Shaping a nanobody interface against a fungal dUTPase

A phenylalanine on a strand of fungal deoxyuridine 5'-triphosphate nucleotidohydrolase (dUTPase) offers its aromatic ring to a nanobody, amid charged side chains and a loop of small residues. All structures and outcomes described here come from computational prediction, not from measurement.

The target sequence is: MSAAPESNNTTVSSPPAKRVKTAAAMEPIPLQVKKLSDKGRLPTRGSAFAAGYDIYAAHDTTIPARGKALVDTDISLAVPEGTYGRIAPRSGLASKHFIDTGAGVIDADYRGQVKVLLFNHAENDFEIKEGDRVAQLVLERIYTPEVVEVQELQESVRGAGGFGSTG

The starting nanobody, numbered sequentially along its chain, is: QVQLVESGGGLVQAGGSLRLSCVVSGSVSRIIAMGWYRQAPGKQRELVAAIISSGRTIYVDSVKGRFTISKDNAKKTVYLQMNSLKPEDTADYFCNLVAQGGDFLDVWGQGTQVTVSS

Backbone model:
């Protein structure tokens, strides 16, 4: 799948929705989300070309000064097979408030609650409010072929492969 | 059942060094972060250093340049090398592990005392 042209909701310089789409090349399985309470919020993208989905806090949470907190989202996900979900930082939290994200990986078979681990570098408590965006979820394609042990690696474009002692 | 066992604490003179170890026992499938926290008498437990799954390390300002967190995945161990120790480093030091198994785990060790005499 080629990278589509990326444009954040600008109609002047951006091409319209991409031309031909093939069902086979498009993702056949959506990102399925279950709310675990009435405070769970569906992940959302800020624009048609946003790399990630905003992840929302379900409850007020204090991240203690020089401490950490696991922030509840009250959602669980089924990330599409062939991908994994990566919990990535939100730029405003890192740059403005000294909040680090413990980057989590969500495997395609994980069904537990999504929680966001945040570290507070600052000397003051940081307050998360219900409904705040606390991270982004990025879905990334992966290739997981069978692992096979070999004794030698085949030479690709040079004459050194397997040419060892007998030269 | 995941357990954390700290070791390496003790009494040391100011300017000295100690190396804390935290061994993870039991099965844990997806570690998000491991770290060291400390608690001095009458104070809240505070972060000292952490290492997250990406390999990135986090330090509080008061220990930067003096403390180093590292891990040995083969031994399932995280270390805190503490150099140039000061009396204000005196505290109970606790290992913490956050992991994503069937649900999230936030596990603490029992702690190891570090006392820095002047």

The binder's CDR2 lies against that phenylalanine, target F119, while CDR3 reaches target K68, L70 and Y110. Each variant is built on and compared with the reference, the best design so far.

The first variant carries I58W in CDR2, replacing an isoleucine that rests against target D100, F119 and H121. The edit is expected to reduce affinity. Tryptophan hydrogen-bonds to target H121 and reaches R66 but leaves D100 and F119, and binder Q100 loses its hydrogen bond to the target V105 backbone. The double ring is probably too large for the isoleucine's place.

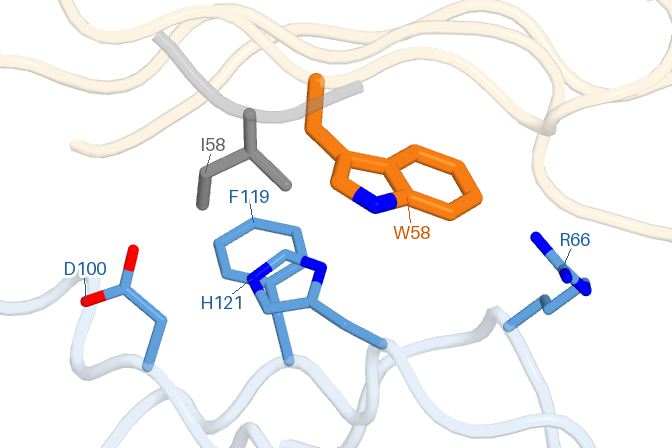
Binder edit I58W, with the old side chain gray, the new one orange, and target R66, D100, F119 and H121 blue. The close-ups each come from a single predicted structure, whose polar contacts are dashed; the discussion ignores those that don't recur across predictions.

Y59E in CDR2 and G101R in CDR3 change residues that only graze target H121 and Y110, respectively. Together they are expected to hurt badly. No reliable placement of the binder emerges, so contacts cannot explain the loss or assign it to either edit.

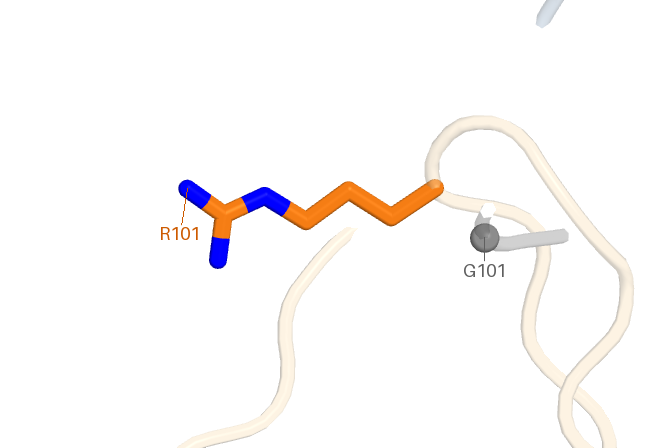
Binder edit G101R, with no target residue near enough to be drawn.

I58L revisits the isoleucine on target D100, F119 and H121, while D103E lengthens a CDR3 aspartate that brushes target Y110, Q113 and K115. This pair is expected to enhance affinity, and both edits enter the reference. Leucine keeps the same partners, and the glutamate makes no lasting contact. Moving the branch point of side chain 58 may improve its fit, though neither edit is tested alone.

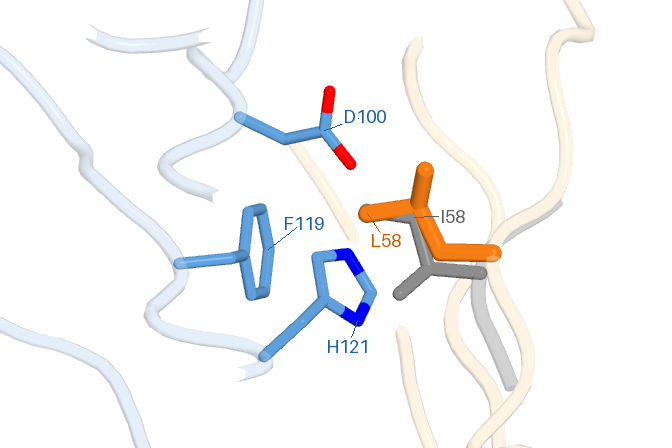
Binder edit I58L beside target D100, F119 and H121.

S54D alters a CDR2 serine with no stable target contact, and G102A alters a CDR3 glycine that skims target Y110 and G112. The combination is expected to help and is carried forward. Binder D54 now lies against target A103, binder A102 remains peripheral, and binder L58 loses contact with target D100. The gain could come from the new packing or from alanine stiffening the loop.

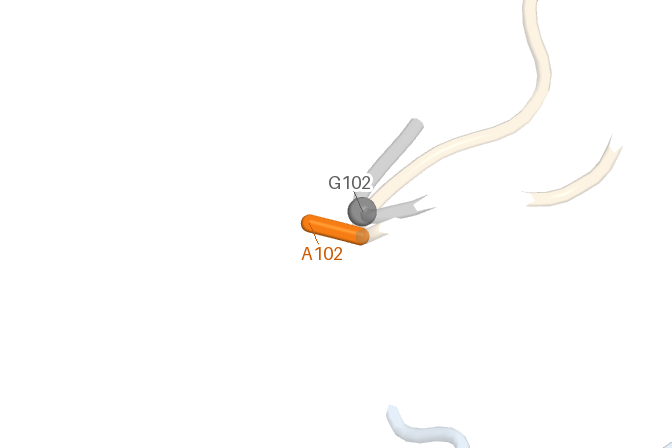
Binder edit G102A, with no target residue close enough to appear.

Q100K replaces the CDR3 glutamine that bonds to the target V105 backbone and leans on Y110, while A102G restores the glycine near target Y110 and G112. Affinity is expected to fall, so the reference stands. Lysine keeps the glutamine's interactions and glycine stays marginal, leaving the result unexplained by contacts.

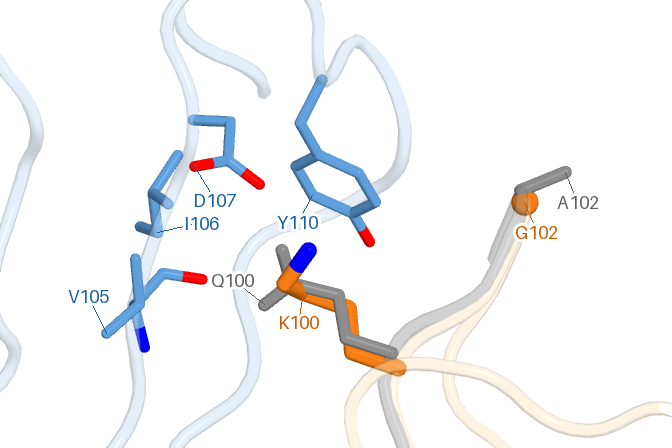
Binder edits Q100K and A102G with target V105, I106, D107 and Y110.

The next variant combines L58D, at the leucine on target F119 and H121, with G101P, at the glycine grazing target Y110. A large reduction in affinity is expected. Aspartate hydrogen-bonds to target H121 but abandons F119 and brings its negative charge close to target D100. Repulsion and lost hydrophobic packing are plausible causes, and proline, still at the edge of target Y110, may also strain CDR3.

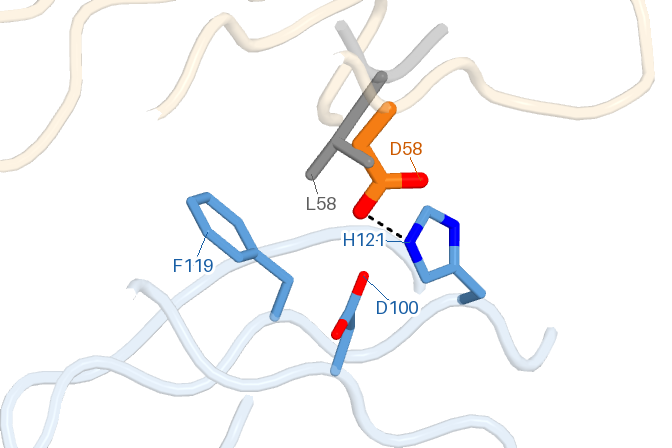
Binder edit L58D among target D100, F119 and H121.

I52L changes a CDR2 isoleucine that touches target G102, A103 and F119. Predicted affinity is essentially unchanged, and the edit is not kept. Leucine retains only F119. The salt bridge from binder R56 to target D100 also disappears, as does the contact of binder D106 with target L70. An aliphatic side chain on the phenylalanine may be enough here, although it is unclear why the losses cost so little.

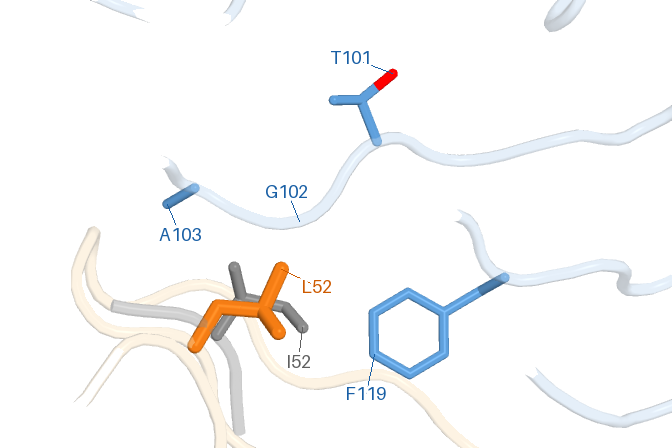
Binder edit I52L with target T101, G102, A103 and F119.

S53P removes a CDR2 serine that hydrogen-bonds to the target A103 backbone, and L58Y replaces the leucine on target F119 and H121. These edits are expected to hurt severely. Tyrosine keeps both partners and bonds to target D100, but proline has no settled contact. Binder I52 also leaves target G102, and binder R56 loses its bond to the target T101 backbone. Proline may distort CDR2, though the bulkier tyrosine could share the blame.

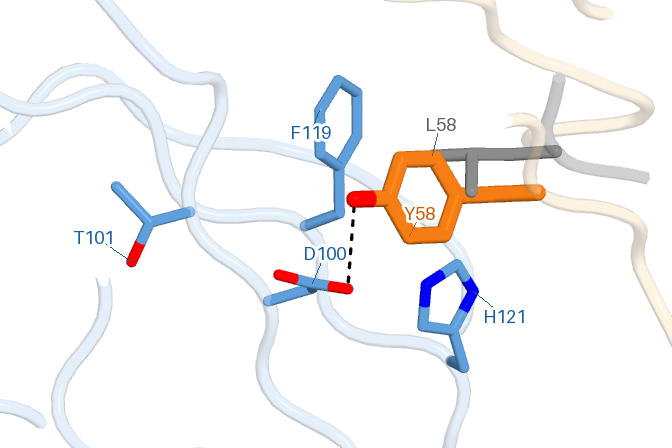
Binder edit L58Y with target D100, T101, F119 and H121.

S53T exchanges the same serine, bonded to the target A103 backbone, for threonine. It is expected neither to help nor to hurt, and serine stays. Threonine rests against target A103 without the hydrogen bond, and binder D106 loses target L70. Packing by the added methyl group may offset the missing bond.

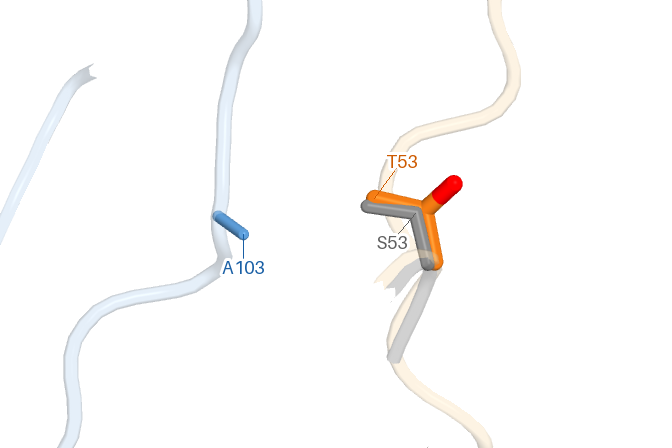
Binder edit S53T next to target A103.

L58R and G101V again change the leucine on target F119 and H121 and the glycine near target Y110. The variant is expected to reduce affinity. Arginine forms a salt bridge with target D100 and keeps H121 but gives up F119, while valine only brushes target Y110. The charge pair may be a poor trade for covering the aromatic ring, or valine may restrict a loop that needs glycine.

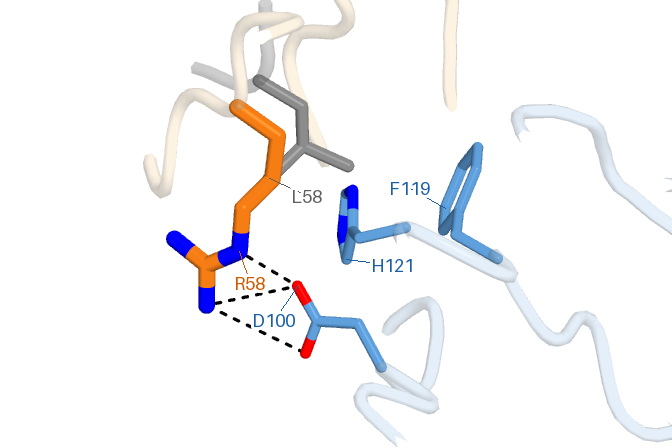
Binder edit L58R beside target D100, F119 and H121.

I52F puts a ring in place of the isoleucine touching target G102, A103 and F119. This edit is expected to hurt. Phenylalanine keeps target G102 and F119 but loses A103, binder L47 gains F119, and binder R56 loses its salt bridge. Since I52L loses A103 and the same bridge without evident cost, the ring's bulk is the likelier cause.

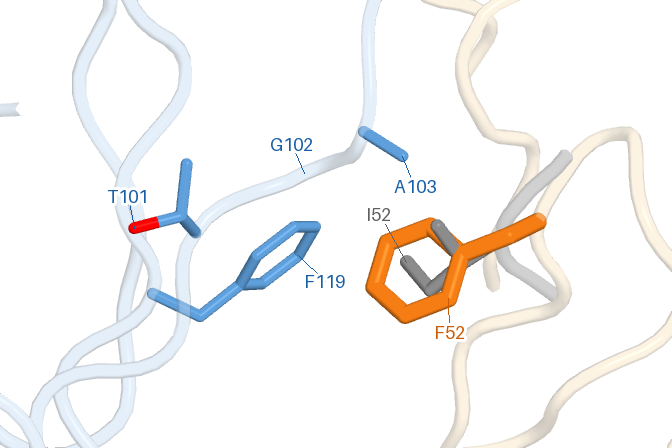
Binder edit I52F with target T101, G102, A103 and F119.

Within CDR3, G101K changes the glycine beside target Y110, and F104G removes a ring lying against target L70, Y110, V114 and K115. The expected effect is reduced affinity. Lysine merely skims target Y110, and the new glycine scarcely reaches L70 and K115. Some packing appears elsewhere, but binder R56 loses its salt bridge and binder Q100 its bond to target V105. Uncovering the ring's patch probably contributes.

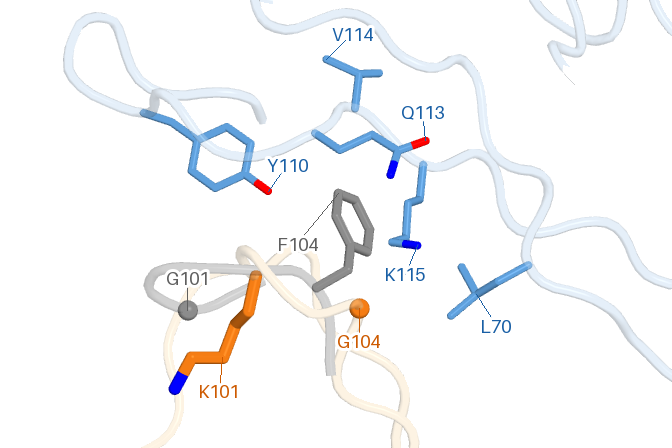
Binder edits F104G and G101K with target L70, Y110, Q113, V114 and K115.

S53D replaces the serine bonded to target A103, and N96S shortens a CDR3 asparagine in faint contact with target K68. The pair is expected to hurt. Binder S96 gains a hydrogen bond to target K68, but binder D53 only grazes target A103, G104 and V105. Unlike threonine, aspartate seems to offer no firm packing in return for the lost bond, although its effect is not isolated.

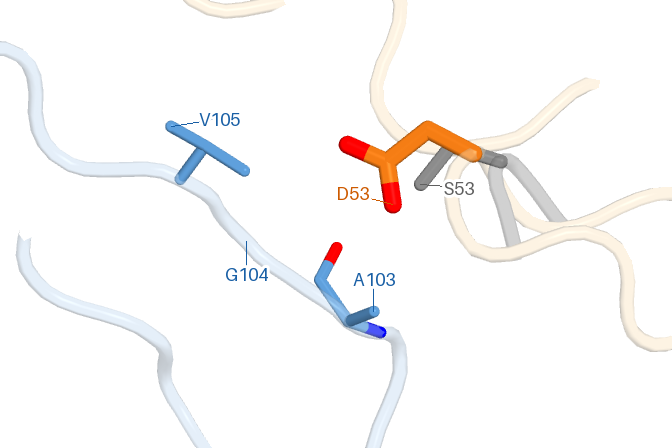
Binder edit S53D near target A103, G104 and V105.

E103W changes a glutamate at the fringe of target Y110, G112 and Q113, and F104V shrinks the side chain on target L70, Y110, V114 and K115. They are expected to reduce affinity sharply. Tryptophan finds no steady partner, valine keeps only K115, and binder Q100 shifts its hydrogen bond from the backbone of target V105 to that of K115. Loss of the ring is again a likely factor, perhaps compounded by tryptophan rearranging the loop.

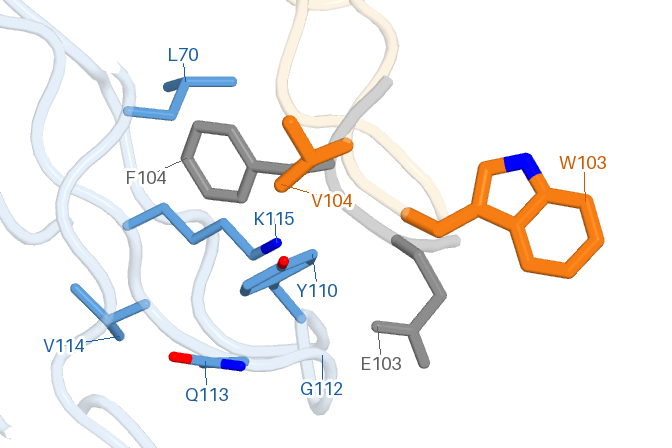
Binder edits F104V and E103W with target L70, Y110, G112, Q113, V114 and K115.

Q100Y replaces the glutamine that bonds to the target V105 backbone and touches Y110. It is expected to enhance affinity and joins the reference. Tyrosine preserves both interactions, adds packing against target V105 and I106, and hydrogen-bonds to the backbone and side chain of target D107. Binder R30, I32 and L58 also gain packing against target D107, G104 and D100, respectively. A ring tipped with a hydroxyl appears to suit this partly hydrophobic, partly polar surface.

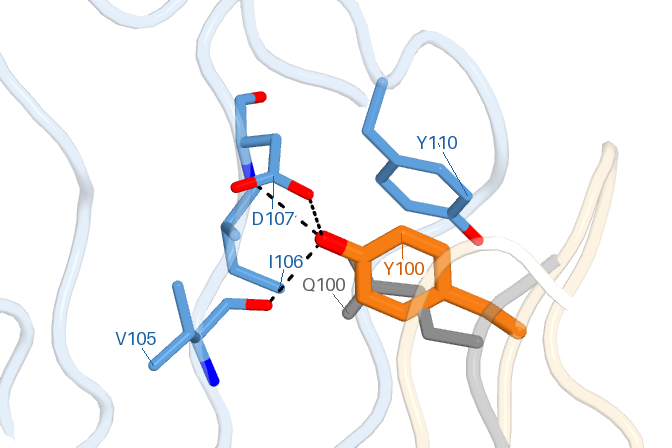
Binder edit Q100Y with target V105, I106, D107 and Y110.

The best design overall carries S54D, I58L, Q100Y, G102A and D103E. Together these edits are expected to enhance affinity greatly over the start, and the interface is modelled with confidence.

Its sequence is: QVQLVESGGGLVQAGGSLRLSCVVSGSVSRIIAMGWYRQAPGKQRELVAAIISDGRTLYVDSVKGRFTISKDNAKKTVYLQMNSLKPEDTADYFCNLVAYGAEFLDVWGQGTQVTVSS

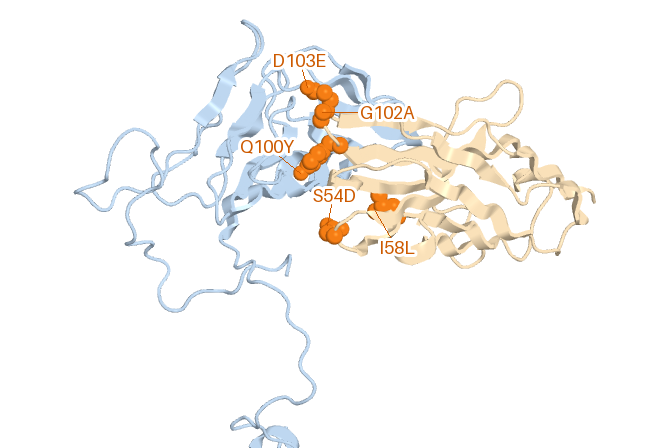
The final complex, with the target pale blue, the binder pale orange and the side chains that differ from the start as orange spheres.

For this target, the predictions favor medium-sized aliphatic side chains over F119: isoleucine or leucine at binder position 52, and leucine at 58. Binder position 53 accepts serine or threonine against target A103. In CDR3, they favor tyrosine at 100, the only gain traced to a single edit, and phenylalanine at 104 against target L70, Y110, V114 and K115. Around this core, binder R30, E46, R56 and D106 form salt bridges with target D107, R66, D100 and K68, respectively, though none is edited directly.

The predictions disfavor phenylalanine at binder position 52 and tryptophan at 58. Less certainly, because the evidence comes from paired edits, they also argue against charge or tyrosine at 58, proline or aspartate at 53, small side chains at 104, and replacing the binder's glycine at 101.